Single-residue variants of a minibinder against a putative HNHc nuclease

The target is a putative HNHc nuclease from Lactobacillaceae.

Target sequence: MQRARAEQRGRDLVIHLDRPLNQDHLETVSGGQGEFYVDFEVADPRRARVQQRRLFFALIHDIEAYFVVPSEFLKSMFYTQYEFYTAGKSISLSDTTESSVSDANQLLDLVIDFMFEWRVPFKKGYELLPKEEDYYLYQCCRHRVCTICSKYADIHHIDVVGRTNRNKVDHTKRHV

Starting binder sequence: QIHLTYTFDNPGSEEDIKEFFKYVLEKLQLIKEEPERTGDYERAAREIKDVVRQALIMHREALAAQ

Backbone model:
């Protein structure tokens, strides 16, 4: 996908390409006609904020701690999922990222959706979520999860699977 | 539908975990390449979710056998 300057003129959009379209591809999809279709999106010029980066890696840490899965795998997995859900857009939340605020929000939604799907407790990530209590409540409602149980999940130490974790966590809550 | 077929030599070791998830990333890369040619991102998204689910289950089972 190519990024380009654009100007709206009435109902028309003028796009100033940085490089020409692939002419063989264009001829193929247009059948040699003068008209063709484009899917487009107005780009967000705002670069992703440090707060979004901090939240992303805090959530990755919470998932890593819960599953005992390498954080580098989780990062690569979510970047790959983002590329599929955005029809091939790349993302990175490095300090020098070209990714936008909107791109980072979409990535964060994927991570949060994953955490609710797999019932990963929000620990470090909880402190960095938007401070409006409505945000967490909205996510709980969207995923049909009890807000009380999810809010206190780290108190209850939701143990998915693991002998080491089970031995450390279960001593006070196990039946014999 | 992609099936993960992996044999753990030393389940739960740092080396096995790294190699297993490297294998999983390679499988995800194969899924990623198809929609660029076909435009079928919906099918690819379902395949990725299924591969991730299989990987997490296999990983938990490998840790539990430790």
């Amino acid at each position: 996908m190519q990024r380009a300057r654009a100007e709206q003129r009435g109902r028309d959009l003028v796009i100033h390409l940085d490089r020409p379209l692939n002419q063989d591809h264009l001829e193929t999809v247009s059948g040699g006609q003068g008209e063709f279709y484009v899917d487009f999106e107005v780009a967000d010029p705002r670069r992703a904020r440090v707060q979004q980066r901090r939240l992303f890696f805090a959530l990755i840490h919470d998932i890593e701690a819960y599953f005992v899965v390498p954080s580098e795998f989780l990062k690569s997995m979510f970047y790959t999922q983002y590329e599929f859900y955005t029809a091939g857009k790349s993302i990175s939340l490095s300090d020098t990222t070209e990714s936008s605020v909107s791109d980072a929000n979409q990535l964060l939604d994927l991570v949060i959706d994953f955490m609710f799907e797999w019932r990963v407790p929000f620990k470090k990530g909880y402190e960095l979520l938007p401070k409006e209590e409505d945000y967490y409540l909205y996510q709980c409602c969207r995923h049909r999860v009890c807000t009380i149980c999810s809010k206190y999940a780290d108190i209850h130490h939701i143990d998915v699977v693991g002998r080491t974790n089970r031995n450390k966590v279960d001593h006070t809550k196990r039946h014999v | 539908q992609i099936h993960l077929t992996y044999t753990f030599d030393n389940p739960g070791s740092e080396e096995d975990i790294k190699e297993f998830f490297k294998y999983v990333l390679e499988k995800l890369q194969l899924i990623k390449e198809e929609p660029e040619r076909t435009g079928d991102y919906e099918r690819a998204a379902r395949e990725i979710k299924d591969v991730v689910r299989q990987a997490l289950i296999m990983h938990r089972e490998a840790l539990a056998a430790q």

All structures and binding outcomes described here are computed predictions, and none has been measured.

(1) I48->F, in helix 2 of the binder, appears highly beneficial to predicted binding. The starting isoleucine rests against target Q81 and F84. Phenylalanine keeps both partners and also reaches target M77 and T80, while binder L28 comes into contact with target F73. A broad, flat ring probably covers this stretch of target helix better than a compact, branched side chain. The edit is carried forward.

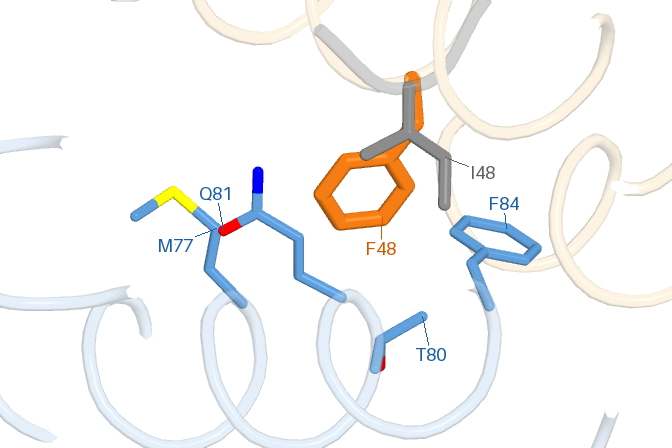
I48->F beside target M77, T80, Q81 and F84, with the old side chain in gray, the new one in orange and the target residues in blue. These views use one predicted model apiece and draw its polar contacts as dashes; a bond that most other predictions lack is treated as absent in the text.

(2) With L63->E, near the end of helix 2, the binder is predicted to bind much less readily than the best design so far. Leucine lies against V68 in a target loop, whereas the glutamate variant cannot be placed on the target with confidence. A likely reason is that a carboxylate, which is costly to remove from water, makes a poor partner for a nonpolar valine. The binder keeps L63.

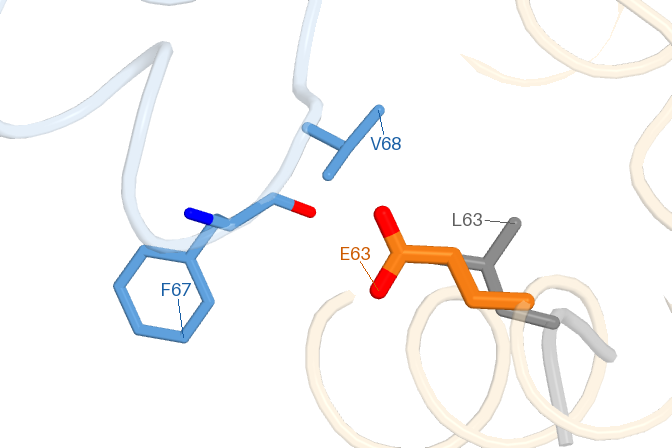
L63->E near target F67 and V68, with the variant superimposed on the earlier design's pose.

(3) Relative to the best design so far, A45->I in helix 2 makes the modelled interaction much weaker. Alanine sits against target F84 and Y85, and no reliable complex emerges with isoleucine. Isoleucine branches at its beta carbon, so it may place bulk too close to the backbone to fit beside these rings, although there is no dependable structure to confirm this. The edit is dropped.

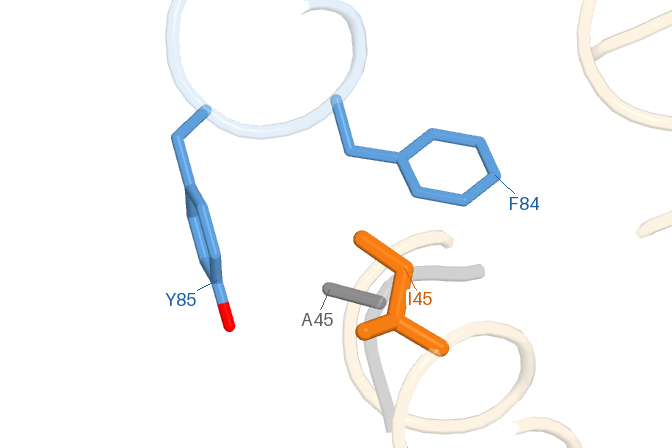
A45->I near target F84 and Y85, with the variant overlaid on the earlier design's pose.

(4) H59->Y, in helix 2, appears detrimental to predicted binding. Histidine hydrogen-bonds to the backbone of target F67 and V68 and also leans on V68. Tyrosine only grazes these residues, and a new contact between binder I57 and target W118 does not compensate. Backbone groups have little freedom to move toward a partner, so the longer tyrosine probably cannot reproduce the bonding geometry of the imidazole ring. The binder keeps H59.

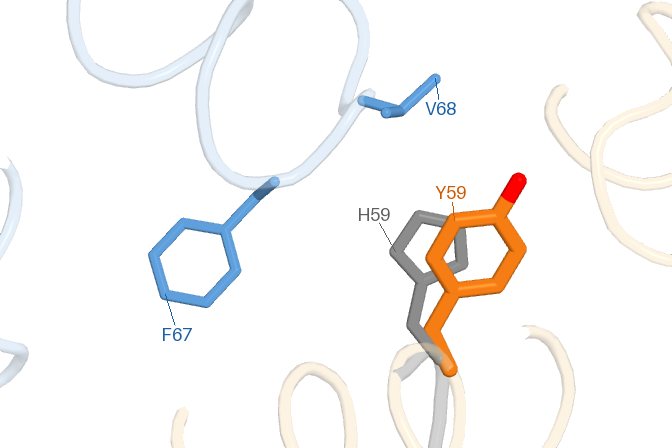
H59->Y beside target F67 and V68, with the old binder superimposed on the new pose.

(5) With A45->Y, the binder is expected to bind more readily than the best design so far. Tyrosine retains alanine's contacts with target F84 and Y85 and extends to target Q81, which it both touches and hydrogen-bonds. Binder K32 loses contact with target T80. Set beside the isoleucine variant, this suggests that shape matters more than size here: a ring held beyond an unbranched beta carbon can lie among the target's aromatic side chains. The edit is carried forward alongside binder F48.

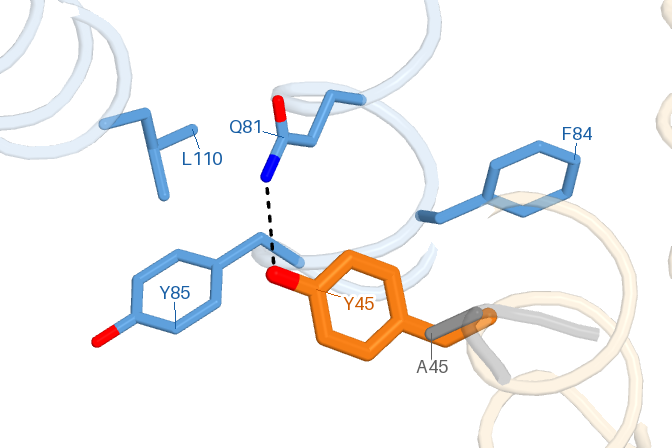
A45->Y with target Q81, F84, Y85 and L110.

(6) Compared with the best design so far, Y41->Q, early in helix 2, makes the predicted interaction far weaker. Tyrosine spans target F84 and the adjoining loop residues A87 and G88. The glutamine variant has no trustworthy bound arrangement, so its contacts are unknown. A flexible, polar amide presumably cannot replace the broad surface that the ring lays over this patch. The binder keeps Y41.

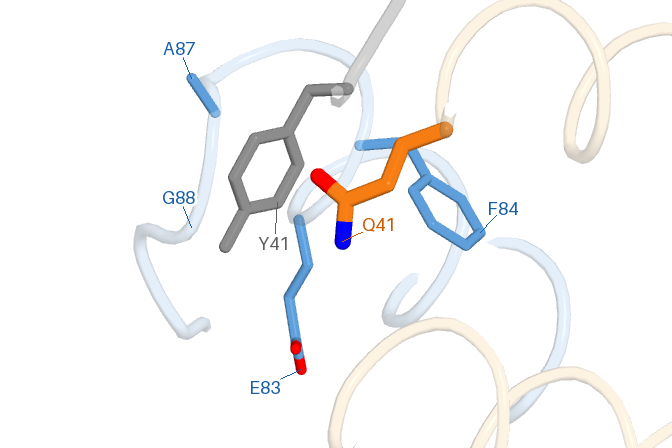
Y41->Q near target E83, F84, A87 and G88, with the variant placed on the earlier design's pose.

(7) K49->R, in helix 2, appears strongly detrimental to computed binding. In the best design so far, lysine makes only glancing contact with target E117, and arginine does the same. The hydrogen bond from binder Y45 to target Q81 disappears. The bulkier guanidinium group may disturb its neighbors, but these small contact changes do not explain so large a loss. The edit is dropped.

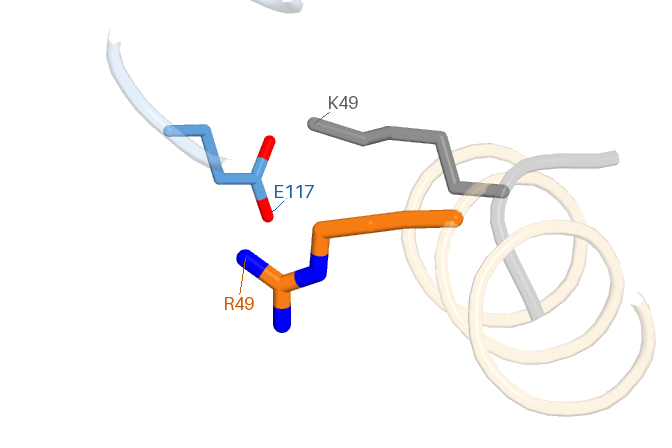
K49->R beside target E117.

(8) With L56->I in helix 2, the binder is predicted to bind less readily than the best design so far. Both side chains contact the aromatic cluster of target F67, F114 and W118, although binder Y41, farther away, loses touch with target G88. Moving the branch closer to the backbone may worsen the fit within the cluster, but the unchanged partners leave the cause uncertain. The binder keeps L56.

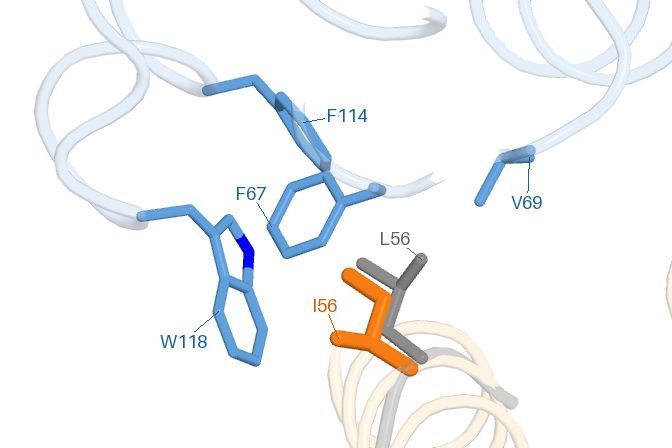
L56->I among target F67, V69, F114 and W118.

(9) Relative to the best design so far, A44->E in helix 2 makes the expected interaction much weaker. The alanine methyl group touches target F84, and the glutamate variant yields no dependable placement. Binder Y41, Y45 and F48 also gather around that target ring, so a longer, charged side chain would probably be both crowded and partly cut off from water. The binder keeps A44.

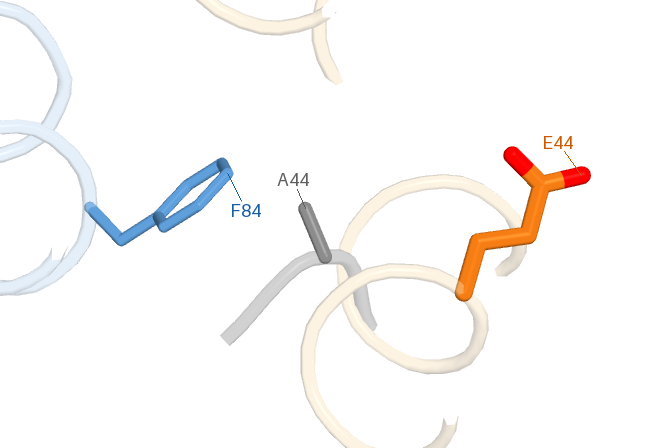
A44->E near target F84, with the variant superimposed on the earlier design's pose.

(10) F48->H appears beneficial to predicted binding. Histidine preserves phenylalanine's contacts with target M77, T80, Q81 and F84 and adds a hydrogen bond to Q81. Meanwhile, binder Y45 gives up its own hydrogen bond to that glutamine, and binder K32 loses its salt bridge with target E83. The site mixes polar and nonpolar side chains, which may explain why both rings outperform isoleucine and why the ring that can hydrogen-bond does better. The edit is carried forward alongside binder Y45.

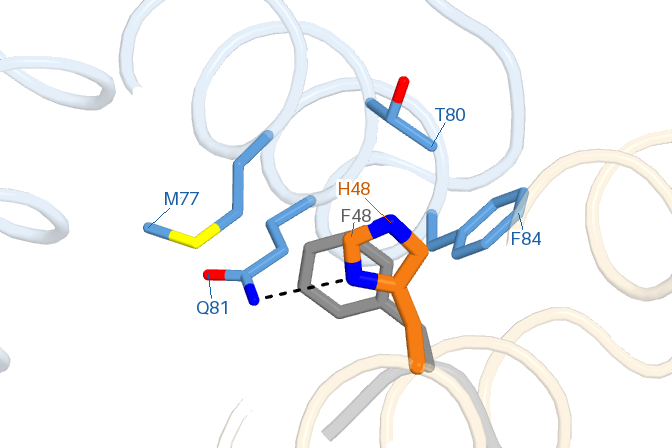
F48->H with target M77, T80, Q81 and F84.

(11) With L28->I in helix 1, the binder is predicted to bind about as readily as before. Either side chain touches target F73. Elsewhere, binder E36 approaches the like-charged target E83, binder H48 loses its hydrogen bond to target Q81, and binder I57 parts from target W118. These changes look unfavorable yet have little net effect, which cautions against giving much weight to any single modelled contact. The edit is not adopted.

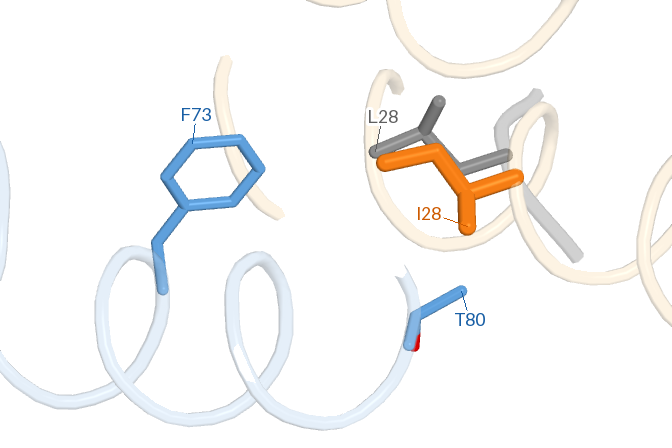
L28->I beside target F73 and T80.

(12) Against the best design so far, P35->A in helix 1 makes the computed interaction neither appreciably stronger nor weaker. Alanine touches target F84 as proline does, and binder K32 regains its salt bridge with target E83. A small nonpolar side chain seems sufficient here, with no particular need for the proline ring. The binder keeps P35.

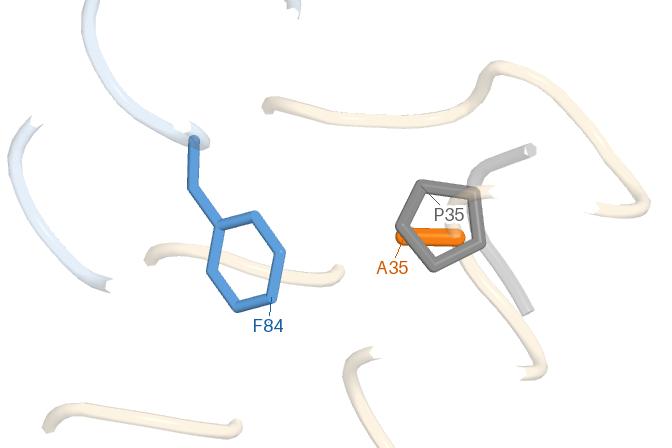
P35->A beside target F84.

(13) K49->A appears inconsequential for predicted binding. In the best design so far, which now carries H48, the lysine forms a salt bridge with target E117. Alanine loses it and only brushes target Q81, but binder R53 pairs with target E117 instead. This handover between residues one helical turn apart plausibly offsets the loss. The edit is not adopted.

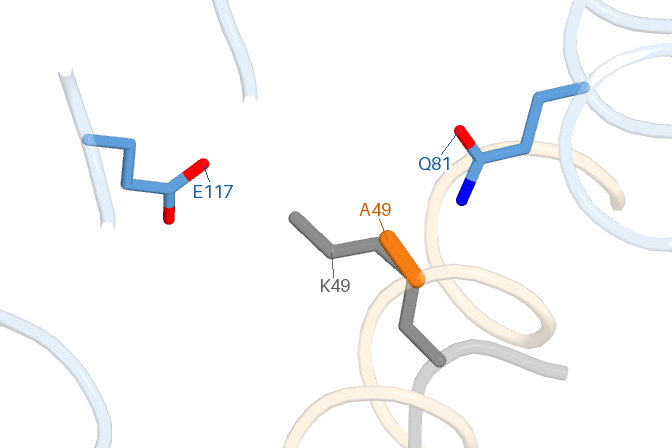
K49->A with target Q81 and E117.

(14) With K49->T, the binder is again expected to bind about as well as the best design so far. Threonine gives up the salt bridge and scarcely reaches target Q81, and binder R53 once more pairs with target E117. The position therefore seems not to need a positive charge when a neighbor can supply one. Arginine fares much worse there, though in a binder carrying F48, so the comparison is indirect. The binder keeps K49.

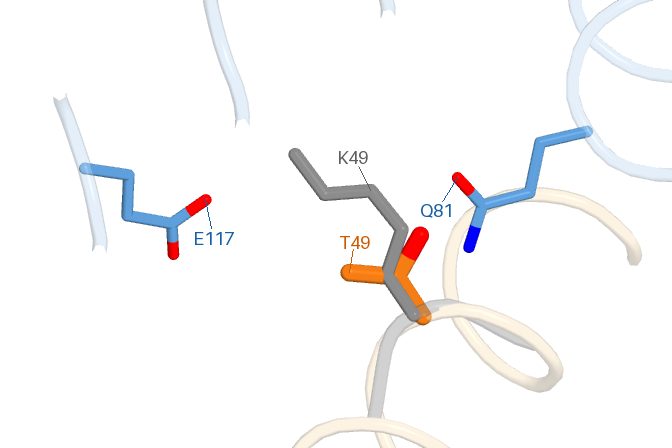
K49->T with target Q81 and E117.

(15) Relative to the best design so far, L25->K in helix 1 leaves the predicted strength of the interaction about the same. Leucine lies against target F73, whereas lysine makes only marginal contact with target F73 and S76. Binder F21, V24 and L28 still cover that phenylalanine, which may make the leucine dispensable, and the flexible lysine can probably keep its charge in water. The edit is not adopted.

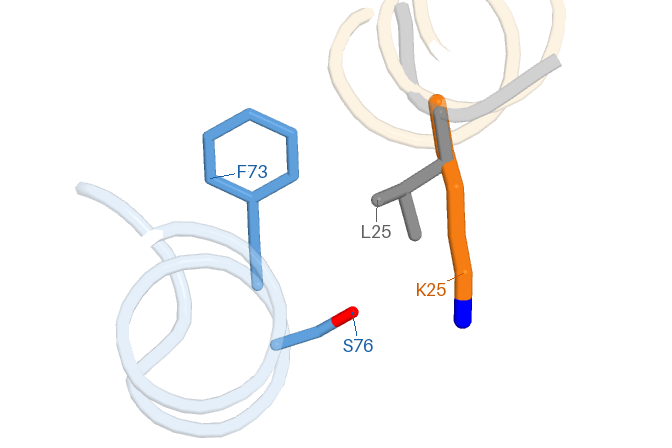
L25->K beside target F73 and S76.

(16) R60->Y, late in helix 2, appears highly detrimental to modelled binding. Arginine hydrogen-bonds to target Y66 and lies along target F67, while the tyrosine variant cannot be positioned reliably. Tyrosine can also form hydrogen bonds and contact aromatic rings, but it is stiffer and uncharged, and it may be unable to do both in the geometry this site offers. The edit is dropped.

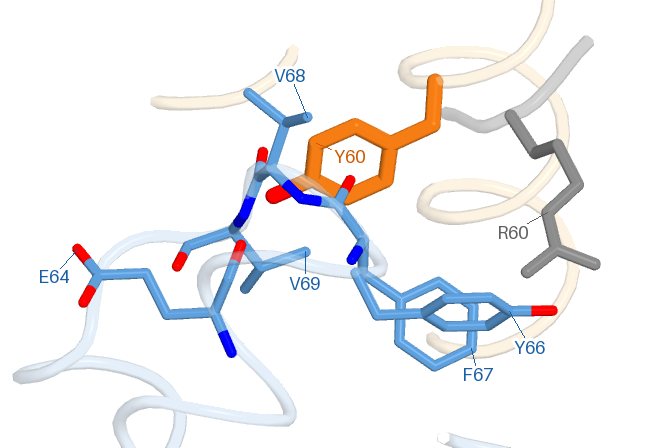
R60->Y near target E64, Y66, F67, V68 and V69, with the variant overlaid on the earlier design's pose.

(17) With R60->L, the binder is predicted to bind far less readily than the best design so far. Leucine still touches target F67 but cannot hydrogen-bond to target Y66, and the binder shifts on the target. Binder L28 leaves target F73 and binder H48 loses its hydrogen bond to target Q81, although binder K32 gains a salt bridge with target E83. Together with the tyrosine variant, this suggests that arginine's reach and charged tip matter beyond nonpolar contact alone. The binder keeps R60.

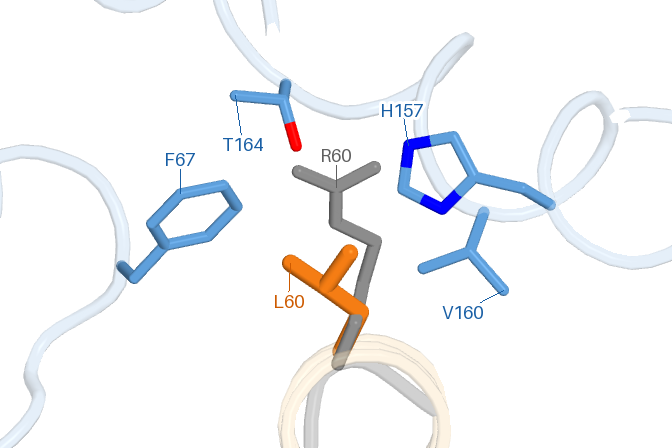
R60->L with target F67, H157, V160 and T164, with the old binder superimposed on the new pose.

(18) Compared with the best design so far, L56->F makes the predicted interaction neither clearly stronger nor weaker. Phenylalanine retains leucine's contacts with target F67, F114 and W118 and also reaches target V69 and F73, so wider contact does not by itself bring a gain. Leucine and phenylalanine both lack isoleucine's beta branch, which may be why this cluster accepts them more easily. The edit is not adopted.

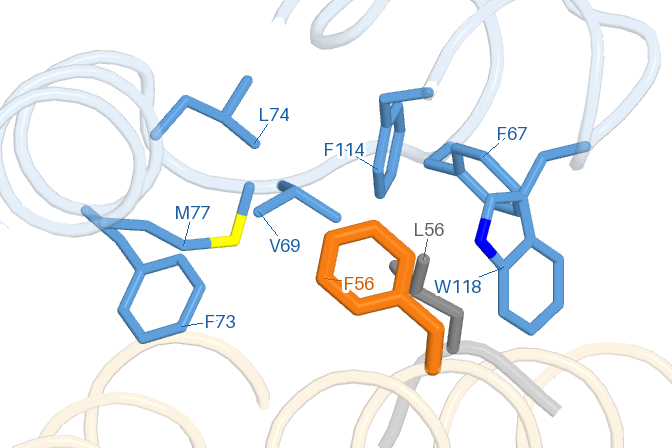
L56->F among target F67, V69, F73, L74, M77, F114 and W118.

The best design overall is variant 10, which differs from the start by A45->Y and I48->H and is predicted to bind far better than the starting binder.

Final binder sequence: QIHLTYTFDNPGSEEDIKEFFKYVLEKLQLIKEEPERTGDYERAYREHKDVVRQALIMHREALAAQ

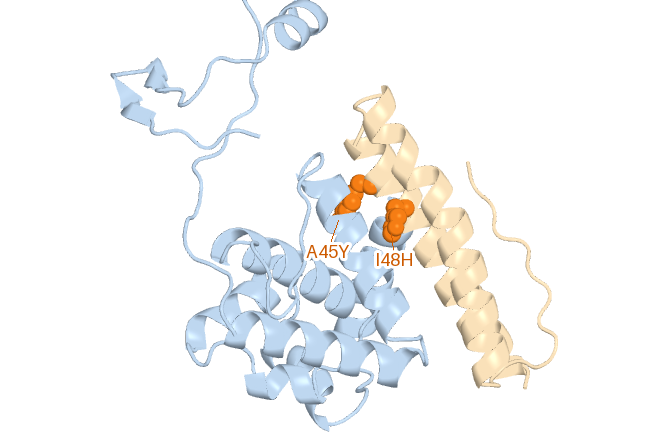
The whole final complex, with the target in pale blue, the binder in pale orange and the side chains that differ from the start as orange spheres.

The predictions favor a binder whose helix 2 covers the target's aromatic side chains and offers hydrogen bonds to the polar groups among them. Around target Q81 and F84, they favor rings: tyrosine at binder positions 41 and 45, and histidine ahead of phenylalanine, with isoleucine well behind, at position 48. Binder position 44 does well with a small alanine, and position 56 suits leucine or phenylalanine against target F67, F114 and W118. Along target Y66 to V68, the favored binder residues are H59 for backbone hydrogen bonding, R60 for combined polar and nonpolar contact, and L63 as a hydrophobic partner.

Binder helix 1 contributes mostly nonpolar contacts with target V69, P70, F73 and F84, and it tolerates the edits tried at positions 25, 28 and 35. Binder position 49 tolerates alanine or threonine, with R53 taking over the pairing with target E117. On the binder, the predictions disfavor glutamate at the nonpolar contacts 44 and 63, beta-branched isoleucine at 45 and 56, glutamine at 41, arginine at 49, tyrosine at 59, and tyrosine or leucine at 60.